The target was a PIN domain-containing protein from Halobacteria.

Target sequence: MSRYTADGVAMARYLIDRLPPAVDELFERAEQGIDVIEAPTVTVSEAIWTTVNKKEIAGVTVDTTPNAVLRGLVNDGPVQIAPADEQDLAVAGSLIDHYTLHDALLIANHRVRGTEAVITKDEAFASEATVWR

Starting nanobody, numbered sequentially along the chain: QVQLQESGGGLVQAGGSLRLSCAASGIDFKKAALAWYRQTPGKQRERIAIISTQGSADYVDSVKGRFTISRDDAKNTMYLQMNSLIPEDTAVYYCNLIRAHKGVNLLFWGRGTQVTVSS

The two are predicted to dock like this:
Amino acid sequence: MSRYTADGVAMARYLIDRLPPAVDELFERAEQGIDVIEAPTVTVSEAIWTTVNKKEIAGVTVDTTPNAVLRGLVNDGPVQIAPADEQDLAVAGSLIDHYTLHDALLIANHRVRGTEAVITKDEAFASEATVWR
Amino acid sequence: QVQLQESGGGLVQAGGSLRLSCAASGIDFKKAALAWYRQTPGKQRERIAIISTQGSADYVDSVKGRFTISRDDAKNTMYLQMNSLIPEDTAVYYCNLIRAHKGVNLLFWGRGTQVTVSS
Repeated sequence: MSRYTADGVAMARYLIDRLPPAVDELFERAEQGIDVIEAPTVTVSEAIWTTVNKKEIAGVTVDTTPNAVLRGLVNDGPVQIAPADEQDLAVAGSLIDHYTLHDALLIANHRVRGTEAVITKDEAFASEATVWR
Repeated sequence: QVQLQESGGGLVQAGGSLRLSCAASGIDFKKAALAWYRQTPGKQRERIAIISTQGSADYVDSVKGRFTISRDDAKNTMYLQMNSLIPEDTAVYYCNLIRAHKGVNLLFWGRGTQVTVSS
């Protein structure tokens, strides 16, 4: 059983069926209970914001509501929310000189929870194990 | 790849009729709601008719009684029968396919077909 931390782009891409094949397989394995996909509240919030407010994601026009997104990702979907605590904030504080606040919180959650990798399209996460293929 | 192709547009005299078709490929057509939009220069694209996966149709007031949307799921094709055409119906008509997926609606568009109604 492997555990992964998802960013908001990955979760938005999951909802619109636009994941690369290896990431799509990770989400399928999580749907089956074989692996675990976690996300901090900040990246779930980003996925909600993006899918509700952007009219187009990865070439697909999207129309949805915040509750529908949350239901599709969490309640009826494979994502488990991993809330940040004080330890997350301390780690994020050490990262804000190099990353945006949202990326610092994502990386901090990944490190504190000890997940195997961050599911992210972003190549700027040089010091983290990442998956986007 | 999802592709939508409209046909059947053209020039017609007021009071005349046209039938538009929209052929779809690359998607499970029977699981999608379908709509026709139209757009005149300088105005926003307007939805004029919609048909559900179960075949229930709805229309804007300006076309009720004159236009009929239908679907043939065996042929992956949607139609718009336009009767009693008036010059105000002159527009580019767009096919729209709406697929619900994991709590979001995915929207796909055709290229459009010109309808011109002369007085």

All structures and binding effects here were computed, and only experiments could confirm them.

The first variant combined G103F and L106Y in the binder's CDR3. Gly103 had made a backbone hydrogen bond to target Thr64, and Leu106 had packed against target Ile16 and Val60. The pair was predicted to leave a poorer binder than the starting design. No reliable pose emerged, so crowding by either new ring was only a possibility.

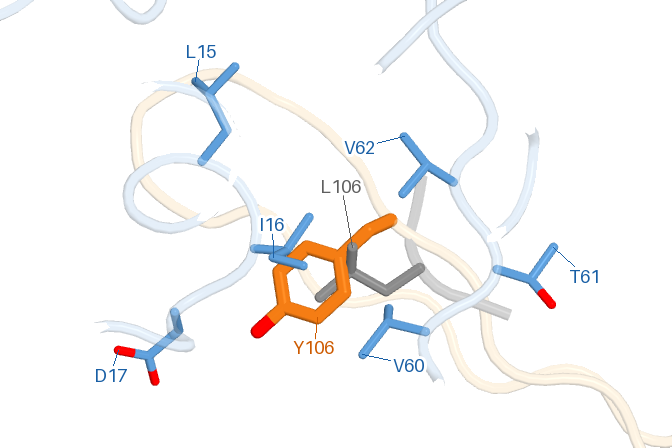
L106Y near target Ile16 and Val60, with the old side chain gray, the new one orange and target residues blue. In every panel, a dashed line is a polar contact in that particular model; the text follows the consensus of the predictions, so the two can differ.

K102R and L107H were tried together in CDR3. Lys102 had rested on target Tyr14 and Leu15, while Leu107 had packed on target Thr61 and paired backbones with it. In the computation this looked like an upgrade, and it became the working design. Arg102 kept the packing and added a hydrogen bond to the Tyr14 backbone and a salt bridge to target Glu31. His107 reproduced leucine's contacts, and binder His101 loosened from target Asp17. Arginine's broad, charged tip was the likelier source of the gain, though neither mutation was tested alone.

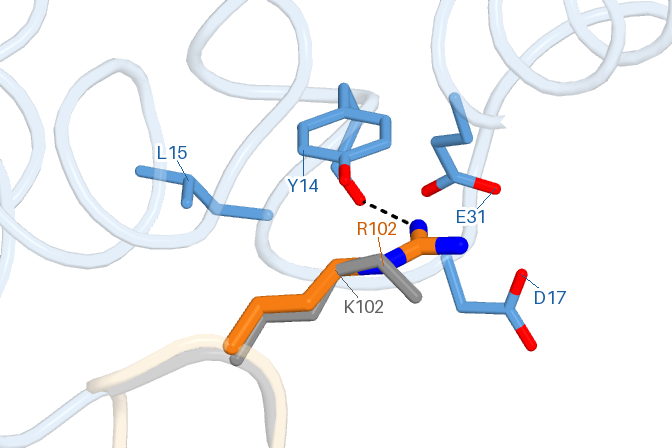
K102R beside target Tyr14, Leu15 and Glu31.

H101F and V104A followed. His101 had only brushed target Tyr14, Leu15 and Asp17, whereas Val104 had packed against Leu15, Val62 and Thr64. The variant was predicted to bind about equally well and was set aside. Phe101 settled on Leu15, Ile16 and Asp17, and binder Leu106 gained contact with Val62, but Ala104 scarcely reached the target. Gains and losses in packing may have cancelled.

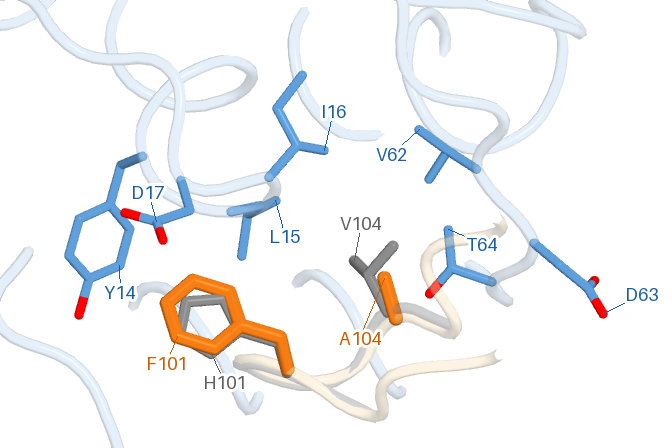
V104A and H101F with target Leu15, Ile16, Asp17, Val62 and Thr64.

V104A was then paired with N105I. Val104 had the same three packing partners, and Asn105 had lain against target Asp63, their backbones hydrogen-bonded. This variant was expected to bind more tightly than the working design and replaced it. Ala104 made only glancing contact, and Ile105 kept just the backbone bond. Elsewhere, binder Gln1 and Val2 engaged target Arg18, and Arg102 added a hydrogen bond to Tyr14. Isoleucine's β-branched side chain favors an extended backbone and may have helped seat the loop, but its contribution was not isolated.

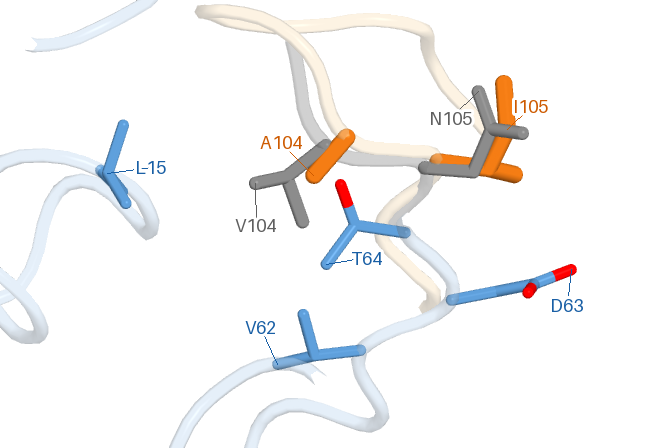
V104A and N105I along target Val62, Asp63 and Thr64.

R102P replaced the arginine that bonded to target Tyr14, packed on Tyr14 and Leu15, and paired with Glu31. Predicted binding went down against the working design. Proline merely grazed target Leu15 and Gly72, and it offered neither the charge nor the hydrogen-bond donors to replace what was lost.

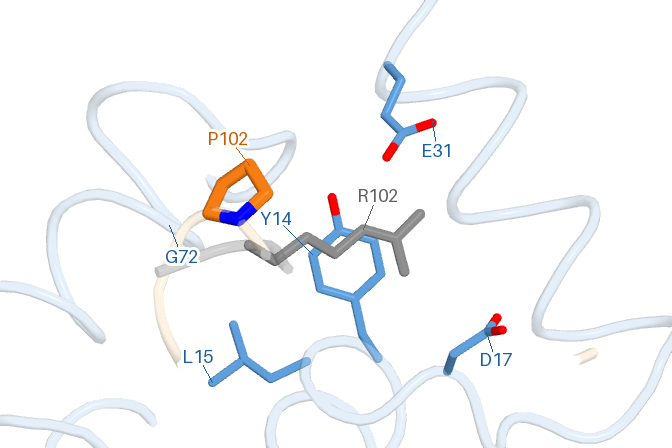
R102P near target Tyr14, Leu15, Glu31 and Gly72.

G103R and F108L changed the glycine bonded to target Thr64 and the CDR3 phenylalanine lying on target Arg18 and Val60. Together they were predicted to leave a far poorer binder. The complex could not be modelled with confidence. Arginine may have been too large for glycine's place, though either mutation could have contributed.

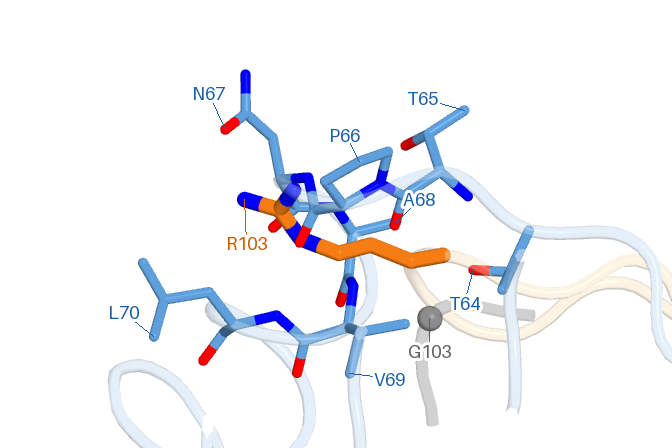
G103R laid onto the earlier design's pose, beside target Thr64 through Leu70.

T53I altered a CDR2 residue with no steady target contact. Computationally it looked like a wash, and it was not kept. Isoleucine also stayed clear of the target, which probably explained the indifference.

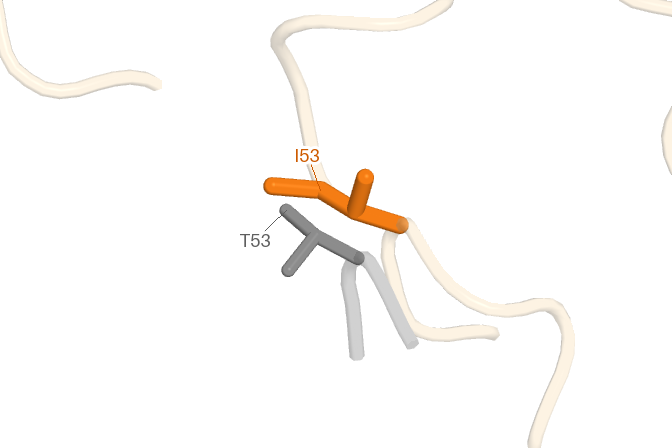
T53I, with no target residue close enough to draw.

H101F was next tested alone, replacing a histidine that lightly touched target Leu15 and Asp17. The variant was predicted to bind better and became the working design. Phenylalanine packed against both residues, so a larger, more hydrophobic ring apparently suited the surface around Leu15.

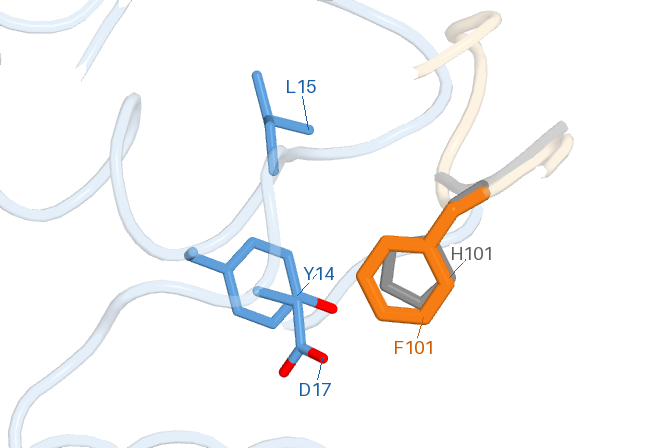
H101F beside target Tyr14, Leu15 and Asp17.

R102T and I105L changed the arginine engaging target Tyr14, Leu15 and Glu31 and the isoleucine whose backbone bonded to Asp63. The variant was expected to bind far more weakly than the working design. It gave no dependable pose. Threonine, short and uncharged, could not have replaced the salt bridge, but the two mutations' effects were inseparable here.

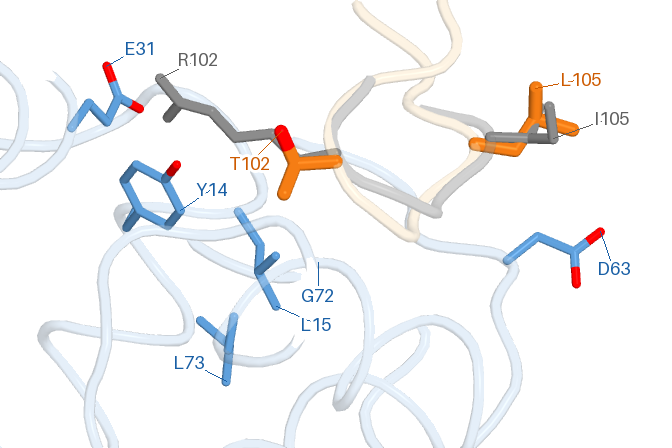
R102T and I105L with target Tyr14, Leu15, Glu31 and Asp63.

G103S and F108S put serine in place of the glycine bonded to target Thr64 and the ring resting on Arg18 and Val60. Predicted binding fell sharply. Ser103 kept the backbone bond and met target Ala68, while Ser108 retained only a faint contact with Arg18. Crowding at 103, lost packing at 108, or both could have been responsible.

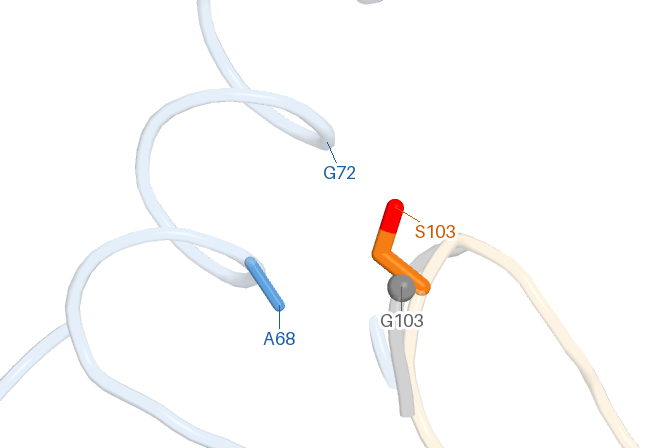
G103S beside target Ala68 and Gly72.

G103V alone gave a branched side chain to the residue bonded to target Thr64. It was predicted to leave a much poorer binder than the working design. Valine kept that bond and packed on the target helix at Ala68 and Gly72, but binder Arg102 lost its packing on Leu15. The added bulk seemed to displace the loop, so new contacts brought no benefit.

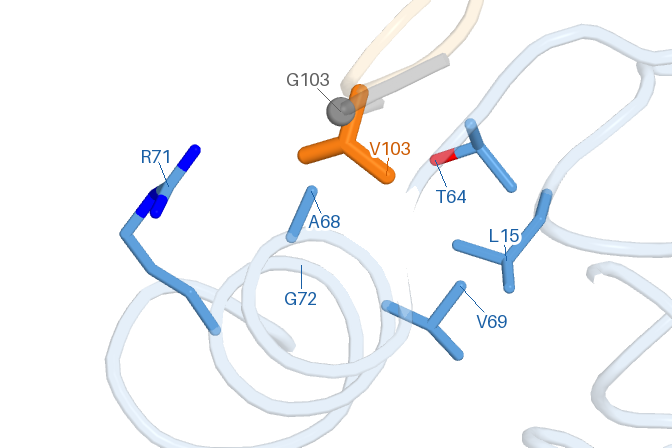
G103V among target Leu15, Thr64, Ala68 and Gly72.

I105L on its own shifted the branch point of a residue whose only contact was its backbone bond to target Asp63. In the computation it looked like a major downgrade. The bond survived, yet binder Gln1, Val2 and Phe108 all lost their contacts with target Arg18. This suggested that isoleucine mattered through loop shape and docking angle, in a way its isomer could not match.

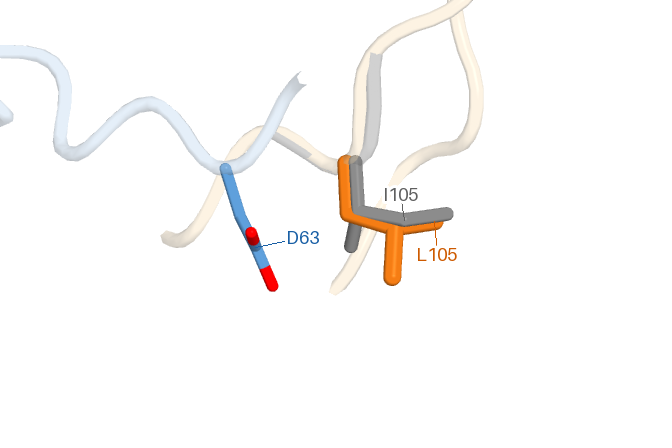
I105L beside target Asp63.

G103L placed a longer side chain on the glycine bonded to target Thr64. The variant was predicted to bind far worse. Leucine lay against target Ala68 and Arg71, and the Thr64 bond disappeared. As with valine, there appeared to be too little room beside the helix.

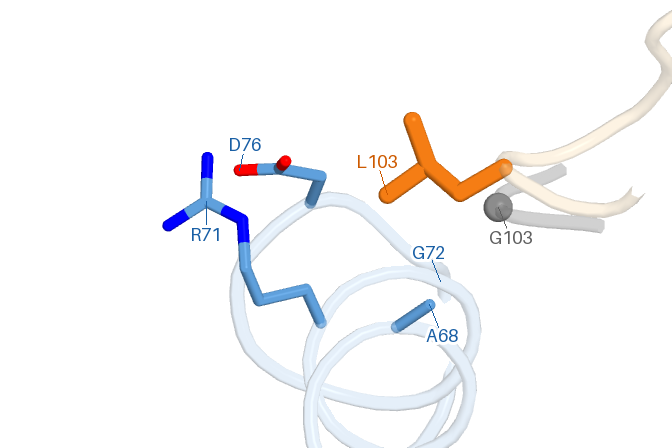
G103L near target Ala68, Arg71 and Gly72.

F108N exchanged the ring packed on target Arg18 and Val60 for a small amide. This variant was expected to bind more tightly and took over as the working design. Asn108 touched both residues only lightly, so the contacts did not explain the gain. A polar group may simply have sat more comfortably near the charged arginine.

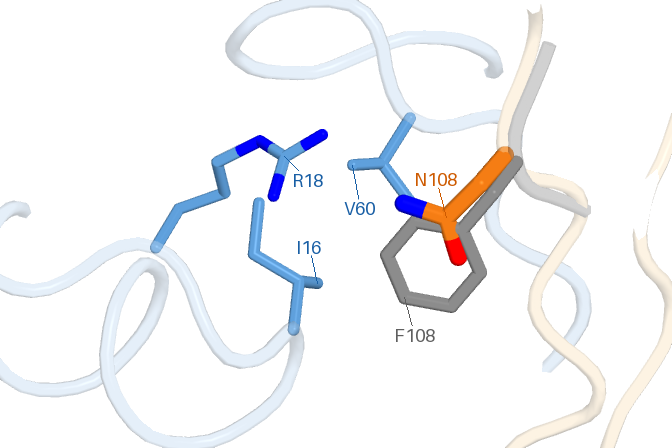
F108N beside target Ile16, Arg18 and Val60.

N108L made that position, in light contact with target Arg18 and Val60, hydrophobic again. Predicted binding went down against the working design. Leucine made the same faint contacts, plausibly exposing a greasy side chain with little packing in return.

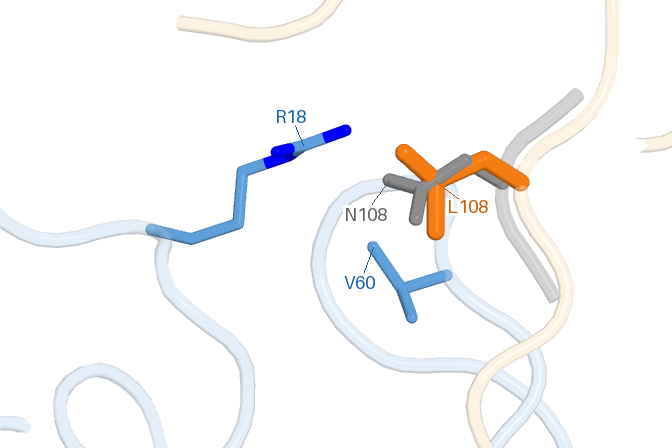
N108L near target Arg18 and Val60.

R102F and A104R replaced the arginine engaging target Tyr14, Leu15 and Glu31 and the alanine skimming Val62, Asp63 and Thr64. The pair was predicted to leave a far poorer binder, and no trustworthy pose was found. Phenylalanine could not form the salt bridge, and arginine may have crowded position 104, but neither was tested separately.

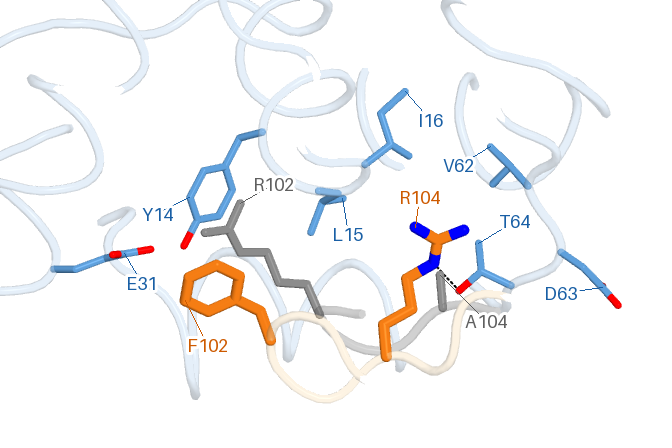
R102F and A104R with target Tyr14, Leu15, Glu31 and Val62 through Thr64.

The best design carried H101F, K102R, V104A, N105I, L107H and F108N. It had a confidently modelled interface and was predicted to bind far better than the starting nanobody.

Final sequence: QVQLQESGGGLVQAGGSLRLSCAASGIDFKKAALAWYRQTPGKQRERIAIISTQGSADYVDSVKGRFTISRDDAKNTMYLQMNSLIPEDTAVYYCNLIRAFRGAILHNWGRGTQVTVSS

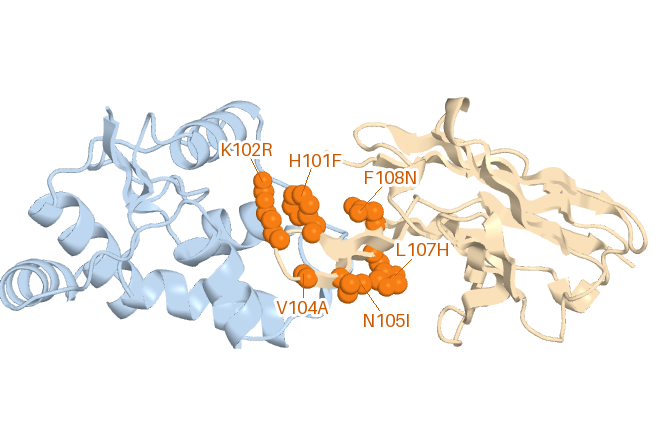
The final complex, with the target pale blue, the binder pale orange and the side chains that differ from the start as orange spheres.

The predictions favored a CDR3 that paired with the target's strand, through backbone bonds from binder Ile105 to Asp63 and His107 to Thr61, and from Gly103 to neighboring Thr64. Hydrophobic packing came from binder Phe101 on target Leu15 and Ile16, and from binder Leu106 on Ile16, Val60 and Val62. Binder Arg102 and Arg99 met target Glu31 and Asp17, the binder's first two residues held Arg18, and its framework Trp109 bonded to Thr61.

The preferred binder side chains were phenylalanine at 101, arginine at 102, glycine at 103, isoleucine at 105 and polar asparagine at 108, with alanine tolerated at 104. The predictions argued against giving up Arg102, putting leucine at 105 or a large hydrophobic residue at 108, and especially adding bulk at 103, where every variant with a side chain fared worse.